The target was a HEPN domain-containing protein, or possibly one domain of it. The site lay on its helices, where leucines and isoleucines sit among charged lysines and glutamates, and the binder was a nanobody.

Target sequence: MVNNNLREGLRWVDQAEADLKTAKDCLKDGNFYASAFFSQQCAEKALKAFLFFKGFRALITHSVLELLEKSSELEAVFNKFIDCGKELDRHYIGSRYPNFYPSGAPYQYYTREVAEKCINCAELILIESKKLMKG

Starting nanobody: QVQLQESGGGLVQAGGSLRLSCAASGSSLDDLVMDWDRQAPGKQRELVATILTVGSASYADSVKGRFTISRDNAKNTVYLQMNSLKPEDTAVYYCNAFSVYKSVEDAEYWGQGTQVTVSS

Backbone model:
Amino acid sequence: MVNNNLREGLRWVDQAEADLKTAKDCLKDGNFYASAFFSQQCAEKALKAFLFFKGFRALITHSVLELLEKSSELEAVFNKFIDCGKELDRHYIGSRYPNFYPSGAPYQYYTREVAEKCINCAELILIESKKLMKG
Amino acid sequence: QVQLQESGGGLVQAGGSLRLSCAASGSSLDDLVMDWDRQAPGKQRELVATILTVGSASYADSVKGRFTISRDNAKNTVYLQMNSLKPEDTAVYYCNAFSVYKSVEDAEYWGQGTQVTVSS
């Protein structure tokens, strides 16, 4: 019998994977702020996928850190990604809104190194979420 | 389907070096997260090194500074350069791949392993 929680979780994995591909394309094009943003989007959706698989509903937060804290209550392995959550949450706002910075535009504050770090964070969280959705 | 073939294991004196290879087929390294794991007799399998799809590497504390994971995308092959080998590194070394974009039930693949023996 196919698990309805698994079916819902897999819809969110599908979009998380698309966001990760977008983040990597942005990295290749030198759009580092967008790469960081879509890395955050990937991680957020990956953790929501895991929580939907576990039977949670009404996951309205955008915070990767909050989602990691909730996920770690179910699977302690997610504790190793807490620093990833802090990093990625910074970019949910900071990649898009000039008032986050004392001057200039957000894209000016992003480098290849930051974007790669964000992709690594998102990829690891996505992989762990998927592994734990196998049963 | 992703298939993994390890090679490069063997017998080496303590302090020596070996390079392991893991040739992947059925998928590009751009879509695979690749691990080296090892299992000594009577021990649990342990993660040794990981290389992520953009090429970033990480290591277990026990091998950090001595082992280097790398890849050659043209050959679709991942390497583990093992320097300053110790008898404690004696194990069967396994290549593992996780296909980032495949369905959860078909995402993980293992090689058959290659024996590394480090003699005193």
């Amino acid at each position: 019998m196919v698990n309805n929680n698994l079916r819902e979780g897999l819809r969110w994995v599908d979009q998380a994977e698309a966001d990760l591909k977008t983040a990597k394309d942005c990295l290749k094009d030198g759009n580092f702020y967008a790469s960081a943003f879509f890395s955050q989007q990937c991680a957020e959706k990956a953790l929501k996928a895991f929580l939907f698989f576990k039977g949670f509903r009404a996951l309205i937060t955008h915070s990767v850190l909050e989602l990691l804290e909730k996920s770690s209550e179910l699977e302690a392995v997610f504790n190793k990604f807490i620093d990833c959550g802090k990093e990625l949450d910074r970019h949910y706002i900071g990649s898009r809104y000039p008032n986050f910075y004392p001057s200039g535009a957000p894209y000016q504050y992003y480098t290849r190194e930051v974007a790669e770090k964000c992709i690594n964070c998102a990829e690891l969280i996505l992989i762990e979420s998927k592994k734990l959705m196998k049963g | 389907q992703v298939q993994l073939q390890e090679s490069g294991g063997g017998l080496v004196q303590a302090g020596g070096s070996l390079r392991l290879s893991c040739a992947a087929s059925g998928s590009s390294l751009d879509d695979l997260v690749m691990d080296w794991d090892r299992q000594a007799p009577g021990k649990q399998r342990e993660l040794v090194a990981t290389i992520l799809t953009v090429g970033s590497a990480s290591y277990a504390d026990s091998v950090k500074g001595r082992f280097t994971i790398s890849r050659d995308n043209a050959k679709n092959t991942v390497y583990l350069q093992m320097n300053s080998l110790k008898p404690e590194d004696t194990a069967v070394y396994y290549c593992n791949a996780f296909s980032v974009y495949k369905s959860v039930e078909d995402a993980e693949y293992w090689g058959q392993g290659t024996q590394v023996t480090v003699s005193s």

Residues are numbered sequentially along each chain, not by an antibody scheme. At the start, the nanobody's CDR1 loop touched target E123 and I127, CDR2 lay around K24 and N120, and CDR3 reached from E17 across to K134. Each mutant was made from the best design so far, the incumbent, and compared with it. Every gain, loss and tie described here, like every structure, was computed rather than measured.

## Mutant 1: S99H and V100L

Both replacements fell in CDR3, where S99 grazed target K130 and V100 made a backbone hydrogen bond to it. Predicted affinity was about the same, and the starting design remained the incumbent.

L100 kept that bond and reached target L20, E123 and I127, while H99 stayed in marginal contact. Other contacts shifted too, with binder V33 losing target E123. The extra packing brought no evident net benefit.

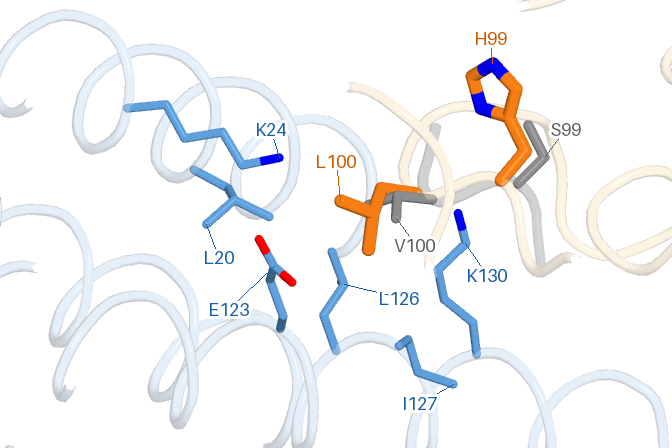
V100L and S99H, with old side chains in gray, new ones in orange, and target residues including L20, E123, I127 and K130 in blue. Throughout, dashed lines are the polar contacts of just the one model drawn; the text counts only contacts that most of the models share.

## Mutant 2: V54L and F98K

V54 in CDR2 rested against target K24 and I119, and F98 in CDR3 against I127 and K131. Replacing the two was predicted to be helpful, and this mutant became the incumbent.

L54 now touched target L27, E116 and I119, while K98 retained only I127. Binder S99 gained a backbone hydrogen bond to target K130 and V104 reached M133, though S56 lost its bond to N120. The longer leucine may have filled its partly hydrophobic patch better, but the two replacements were not tested apart.

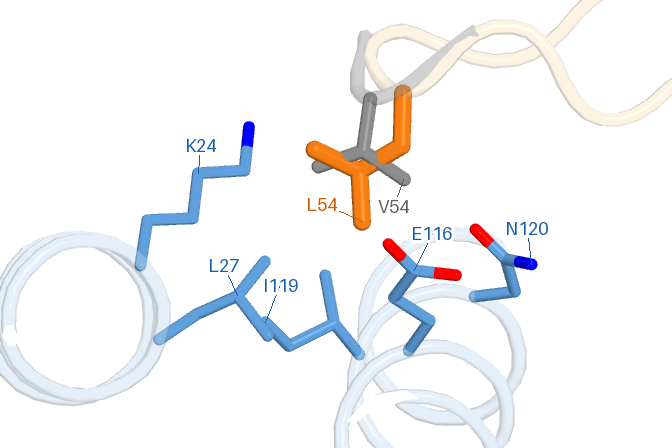
V54L beside target K24, L27, E116 and I119.

## Mutant 3: V100L and K102R

V100 and K102 both made backbone hydrogen bonds to target K130, and V100 also leaned on E123. By the model, the mutant was about as likely to bind as the incumbent, so neither replacement was kept.

Both bonds survived, as backbone bonds often do when a side chain changes. L100 again added target L20 and I127. Target K24 gained a hydrogen bond from binder D30 and lost the one from Y101, perhaps an even trade.

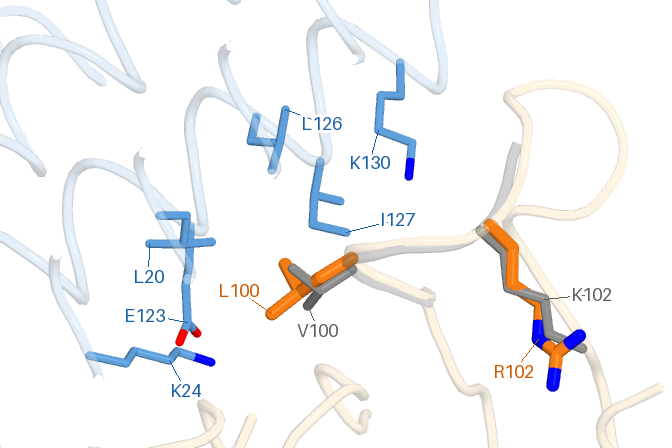
V100L and K102R with target L20, E123, I127 and K130.

## Mutant 4: L52W and T53Y

In CDR2, L52 lay against target N120 and L124. T53 hydrogen-bonded to target K24 and E123, and also held E123 through packing and a backbone bond. With both replaced, predicted affinity was far lower, and the incumbent stayed.

The mutant could not be placed reliably on the target, so its contacts were unknown. Two large aromatic side chains may simply not have fitted under a loop lying so close to the helices.

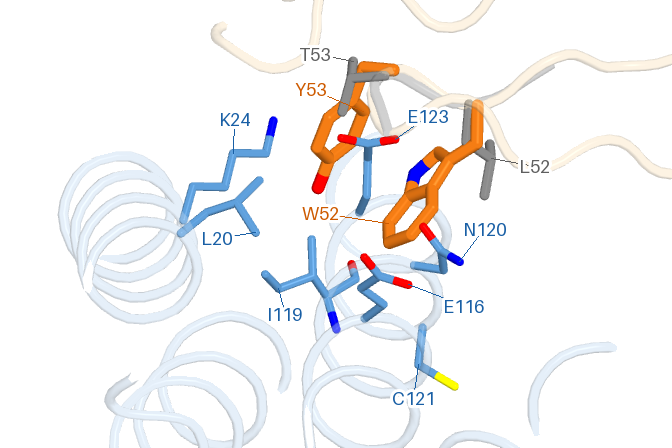
L52W and T53Y laid onto the incumbent's pose, near target K24, I119, N120 and E123.

## Mutant 5: T53Y and V104Q

T53, the partner of target K24 and E123, was replaced this time alongside V104, which touched target L10, K130, M133 and K134. The pair was predicted to be very harmful and was dropped.

Again no dependable pose emerged. The shared tyrosine was a natural suspect, since it could hardly reproduce threonine's short-range hydrogen bonds. A polar glutamine beside target L10 and M133 could also have hurt.

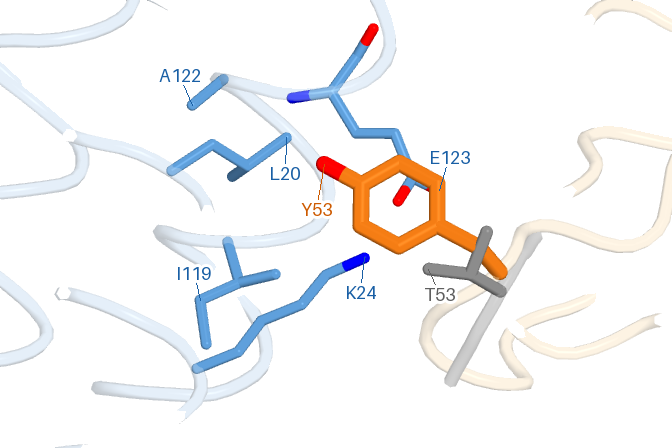
T53Y overlaid on the incumbent's pose, with target L20, K24, I119 and E123.

## Mutant 6: L54M and V104F

L54 sat against target L27, E116 and I119, and V104 against L10, K130, M133 and K134. The model made this mutant much less likely to bind, leaving the incumbent in place.

Both new side chains kept the same partners, and F104 even added a backbone hydrogen bond to target K134. The contacts did not explain the loss, a reminder that touching the same residues need not mean fitting equally well.

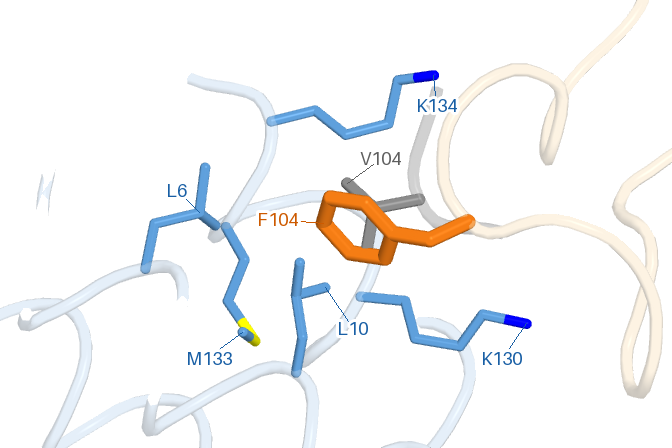
V104F among target L10, K130, M133 and K134.

## Mutant 7: T53I and A107N

T53 supplied hydrogen bonds to target K24 and E123, whereas A107 in CDR3 only brushed K130. Predicted affinity fell sharply, and both replacements were discarded.

I53 kept the packing and backbone bond with target E123 but, lacking a hydroxyl, lost the side-chain bonds. Binder Y101 also let go of target E17 and K24. Among the gains, N107 bonded to target K134. Putting a nonpolar group beside two charged residues was a plausible cause, although N107 may have shared the blame.

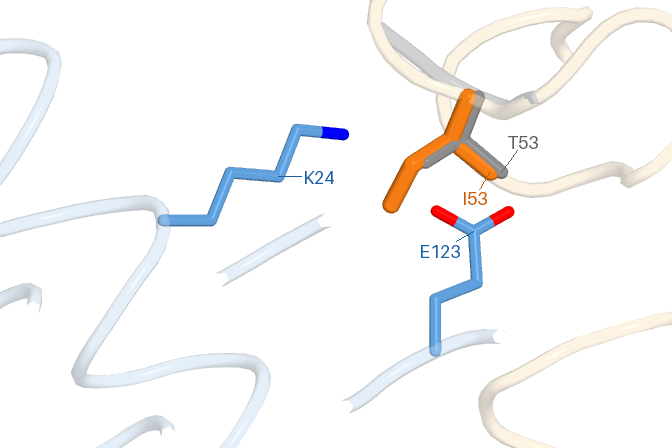
T53I next to target K24 and E123.

## Mutant 8: L54V and S99H

L54, in contact with target L27, E116 and I119, went back to valine, while S99, backbone-bonded to target K130, became histidine. This combination was predicted to be harmful and was not carried forward.

V54 touched the same residues, and binder S56 regained its bond to target N120, but H99 only skimmed K130. Either looser packing by the shorter valine or the missing backbone bond could have accounted for the decline.

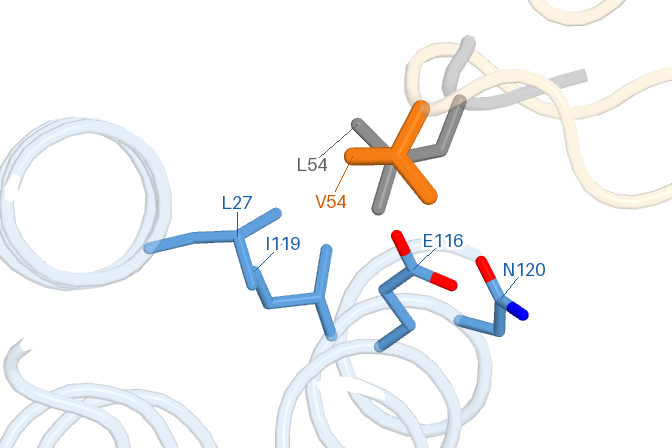
L54V with target L27, E116, I119 and N120.

## Mutant 9: L52M and L54F

Both CDR2 leucines were replaced: L52, which lay on target N120 and L124, and L54, which lay on L27, E116 and I119. The result was far less likely to bind, by the model, and the incumbent held.

No trustworthy complex was available to inspect. Both new residues were hydrophobic, which suggested that this surface depended on shape as well as greasiness.

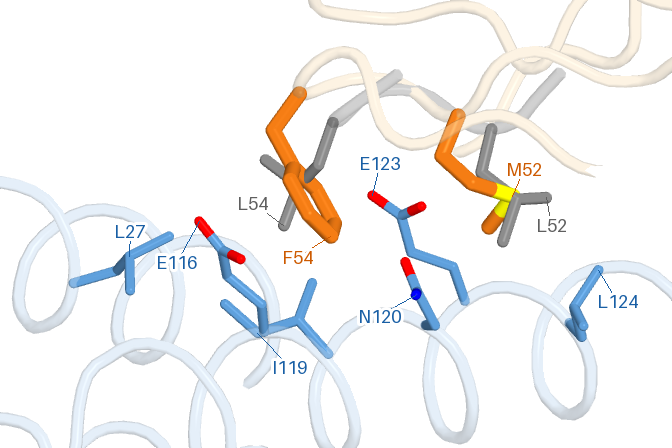
L52M and L54F superimposed on the incumbent's pose, near target L27, E116, I119, N120 and L124.

## Mutant 10: V100A and E108W

V100 touched target E123 and made its backbone bond to K130, while E108, late in CDR3, had only a glancing contact with K134. Predicted affinity was much lower, so the mutant was set aside.

A100 kept the bond but lost the packing, and W108 spread over target I127, K131 and K134. Binder Y101 lost target E17, and V104 lost M133. Alanine may have left a gap, and removing a negative charge near the target's lysines may have cost more than tryptophan's packing returned.

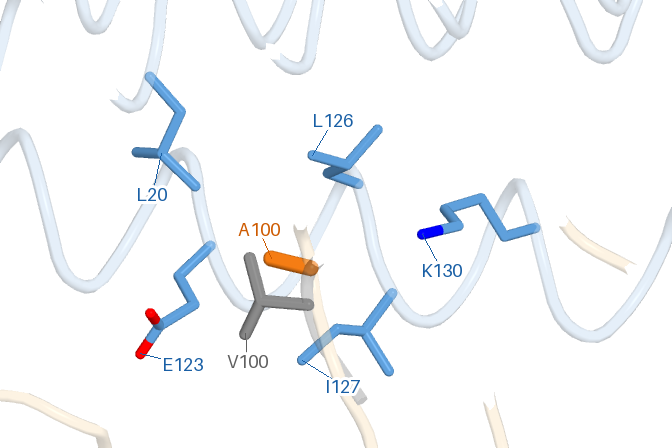
V100A facing target L20, E123, I127 and K130.

## Mutant 11: L52I and L54V

These were conservative replacements of L52, next to target N120 and L124, and L54, next to L27, E116 and I119. Together they were predicted to be severely harmful, and both leucines stayed.

The model found no convincing placement. Valine at 54 had been compatible with a bound pose in the start and in mutant 8, so suspicion fell on I52 or on the combination. Isoleucine branches closer to the backbone than leucine, which might have disturbed the loop's fit.

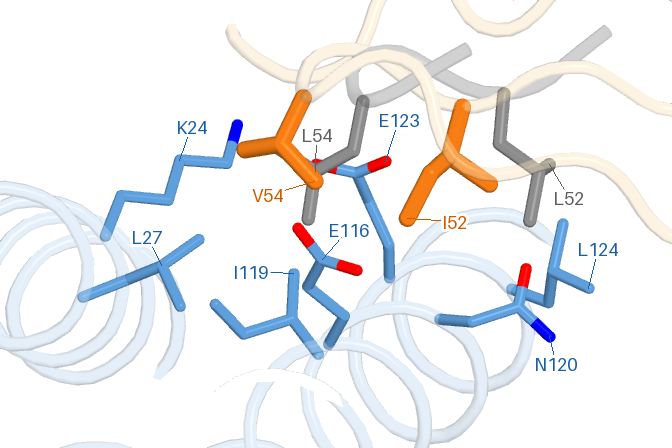
L52I and L54V laid onto the incumbent's pose, beside target L27, I119, N120 and L124.

## Mutant 12: K102R and A107F

K102 made a backbone hydrogen bond to target K130, a residue that A107 scarcely reached. This mutant was more likely to bind, by the model, and took over as incumbent with both replacements.

R102 kept the bond, and F107 settled against target I127, K130 and K131, although binder V104 lost M133 and K134. An aromatic ring can lie well on isoleucine and on the hydrocarbon stems of lysines. As K102R had been part of a tie in mutant 3, the ring seemed the likelier contributor, though it was never tested alone.

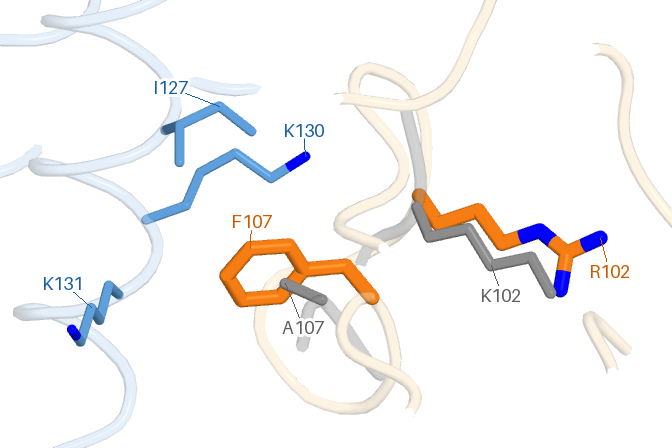
A107F and K102R with target I127, K130 and K131.

## Mutant 13: V100L and Y101F

V100 contacted target E123 and K130, while Y101 lay along E17 and K21 and hydrogen-bonded to K24. The replacements were predicted to be harmless but no improvement, so the incumbent was unchanged.

L100 once more reached target L20 and I127 as binder V33 lost E123. F101 gave up the hydrogen bond but kept its packing and added target L20, suggesting that the ring mattered more than the hydroxyl.

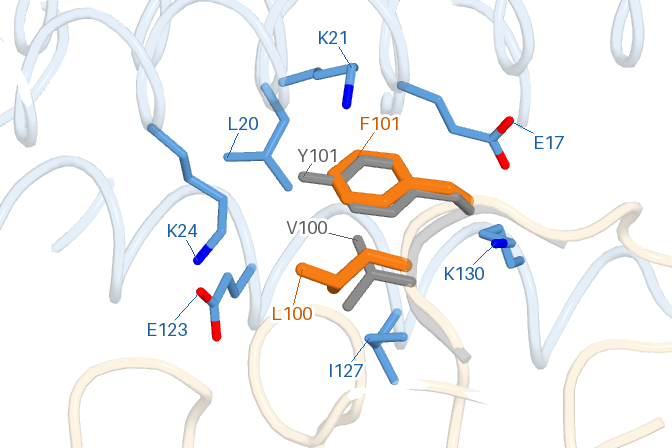
V100L and Y101F near target E17, L20, K21, K24 and I127.

## Mutant 14: S56T and R102Q

S56 in CDR2 lightly touched target N120, and R102 held the backbone bond to K130. Predicted affinity hardly moved, and neither replacement was adopted.

T56 formed a hydrogen bond to target N120, and Q102 preserved the one to K130. Lysine, arginine and glutamine had all made the same contact at 102, so its charge appeared to matter little.

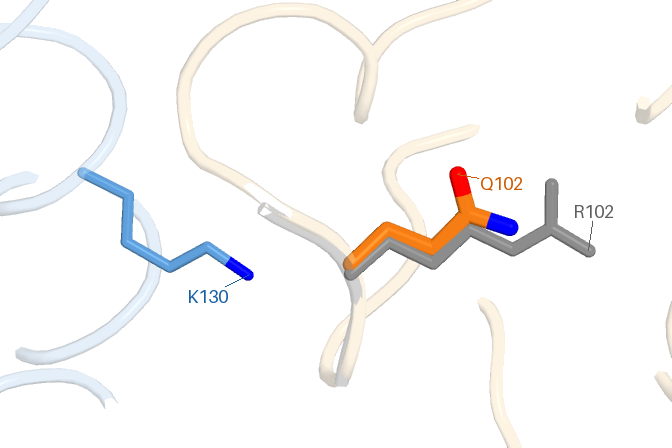
R102Q beside target K130.

## Mutant 15: S99H and S103Q

S99 had a backbone hydrogen bond to target K130, while S103, further along CDR3, had no lasting contact with the target. Predicted affinity was higher, making this mutant the incumbent.

H99 kept the bond this time. Q103 nestled against target L10 and V13 and hydrogen-bonded to D14 and the backbone of L10. Binder V100 also gained target L20 and I127, and D30 a backbone bond to K24. Glutamine's longer reach and amide group offered a plausible explanation, though a contribution from H99 could not be excluded.

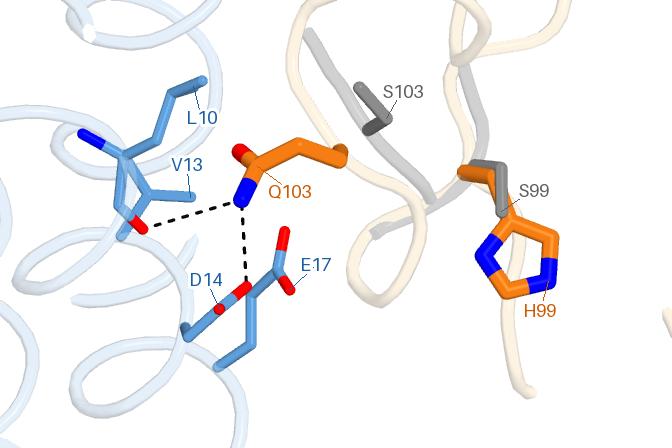
S103Q and S99H, shown with target L10, V13, D14 and E17.

## What the target wanted

Mutant 15 was the best design overall. It carried V54L, F98K, S99H, K102R, S103Q and A107F, and its predicted affinity was far higher than that of the start, with a confidently modelled interface.

Final nanobody: QVQLQESGGGLVQAGGSLRLSCAASGSSLDDLVMDWDRQAPGKQRELVATILTLGSASYADSVKGRFTISRDNAKNTVYLQMNSLKPEDTAVYYCNAKHVYRQVEDFEYWGQGTQVTVSS

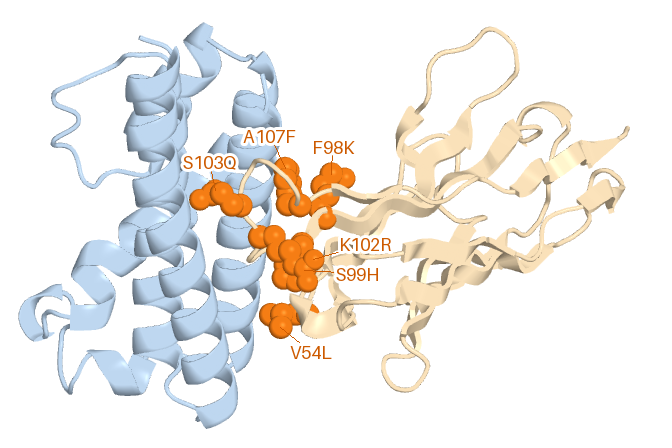
The whole final complex, with the target in pale blue, the binder in pale orange and the side chains that differ from the start as orange spheres.

Because replacements came in pairs, preferences at single positions remained inferences. In CDR2, the predictions favored a precise fit: leucine at 52 against target N120 and L124, a small hydroxyl-bearing threonine at 53 bonding to K24 and E123, and leucine at 54 against L27, E116 and I119.

In CDR3, they favored backbone hydrogen bonds from 99, 100 and 102 to target K130, with valine or leucine at 100 and an aromatic ring at 101. Around that core, the best design placed glutamine at 103 toward target L10 and D14, a compact valine at 104 near M133, phenylalanine at 107 across I127 and the nearby lysines, and glutamate at 108 in a salt bridge with K134.

The predictions argued against enlarging or reshaping binder positions 52 to 54, removing the hydroxyl at 53, putting glutamine or phenylalanine at 104, and pairing alanine at 100 with tryptophan at 108. Extra contacts alone were no guarantee. They favored keeping the closely fitted positions intact while extending the underused 103 and 107 with side chains matched to the surface opposite.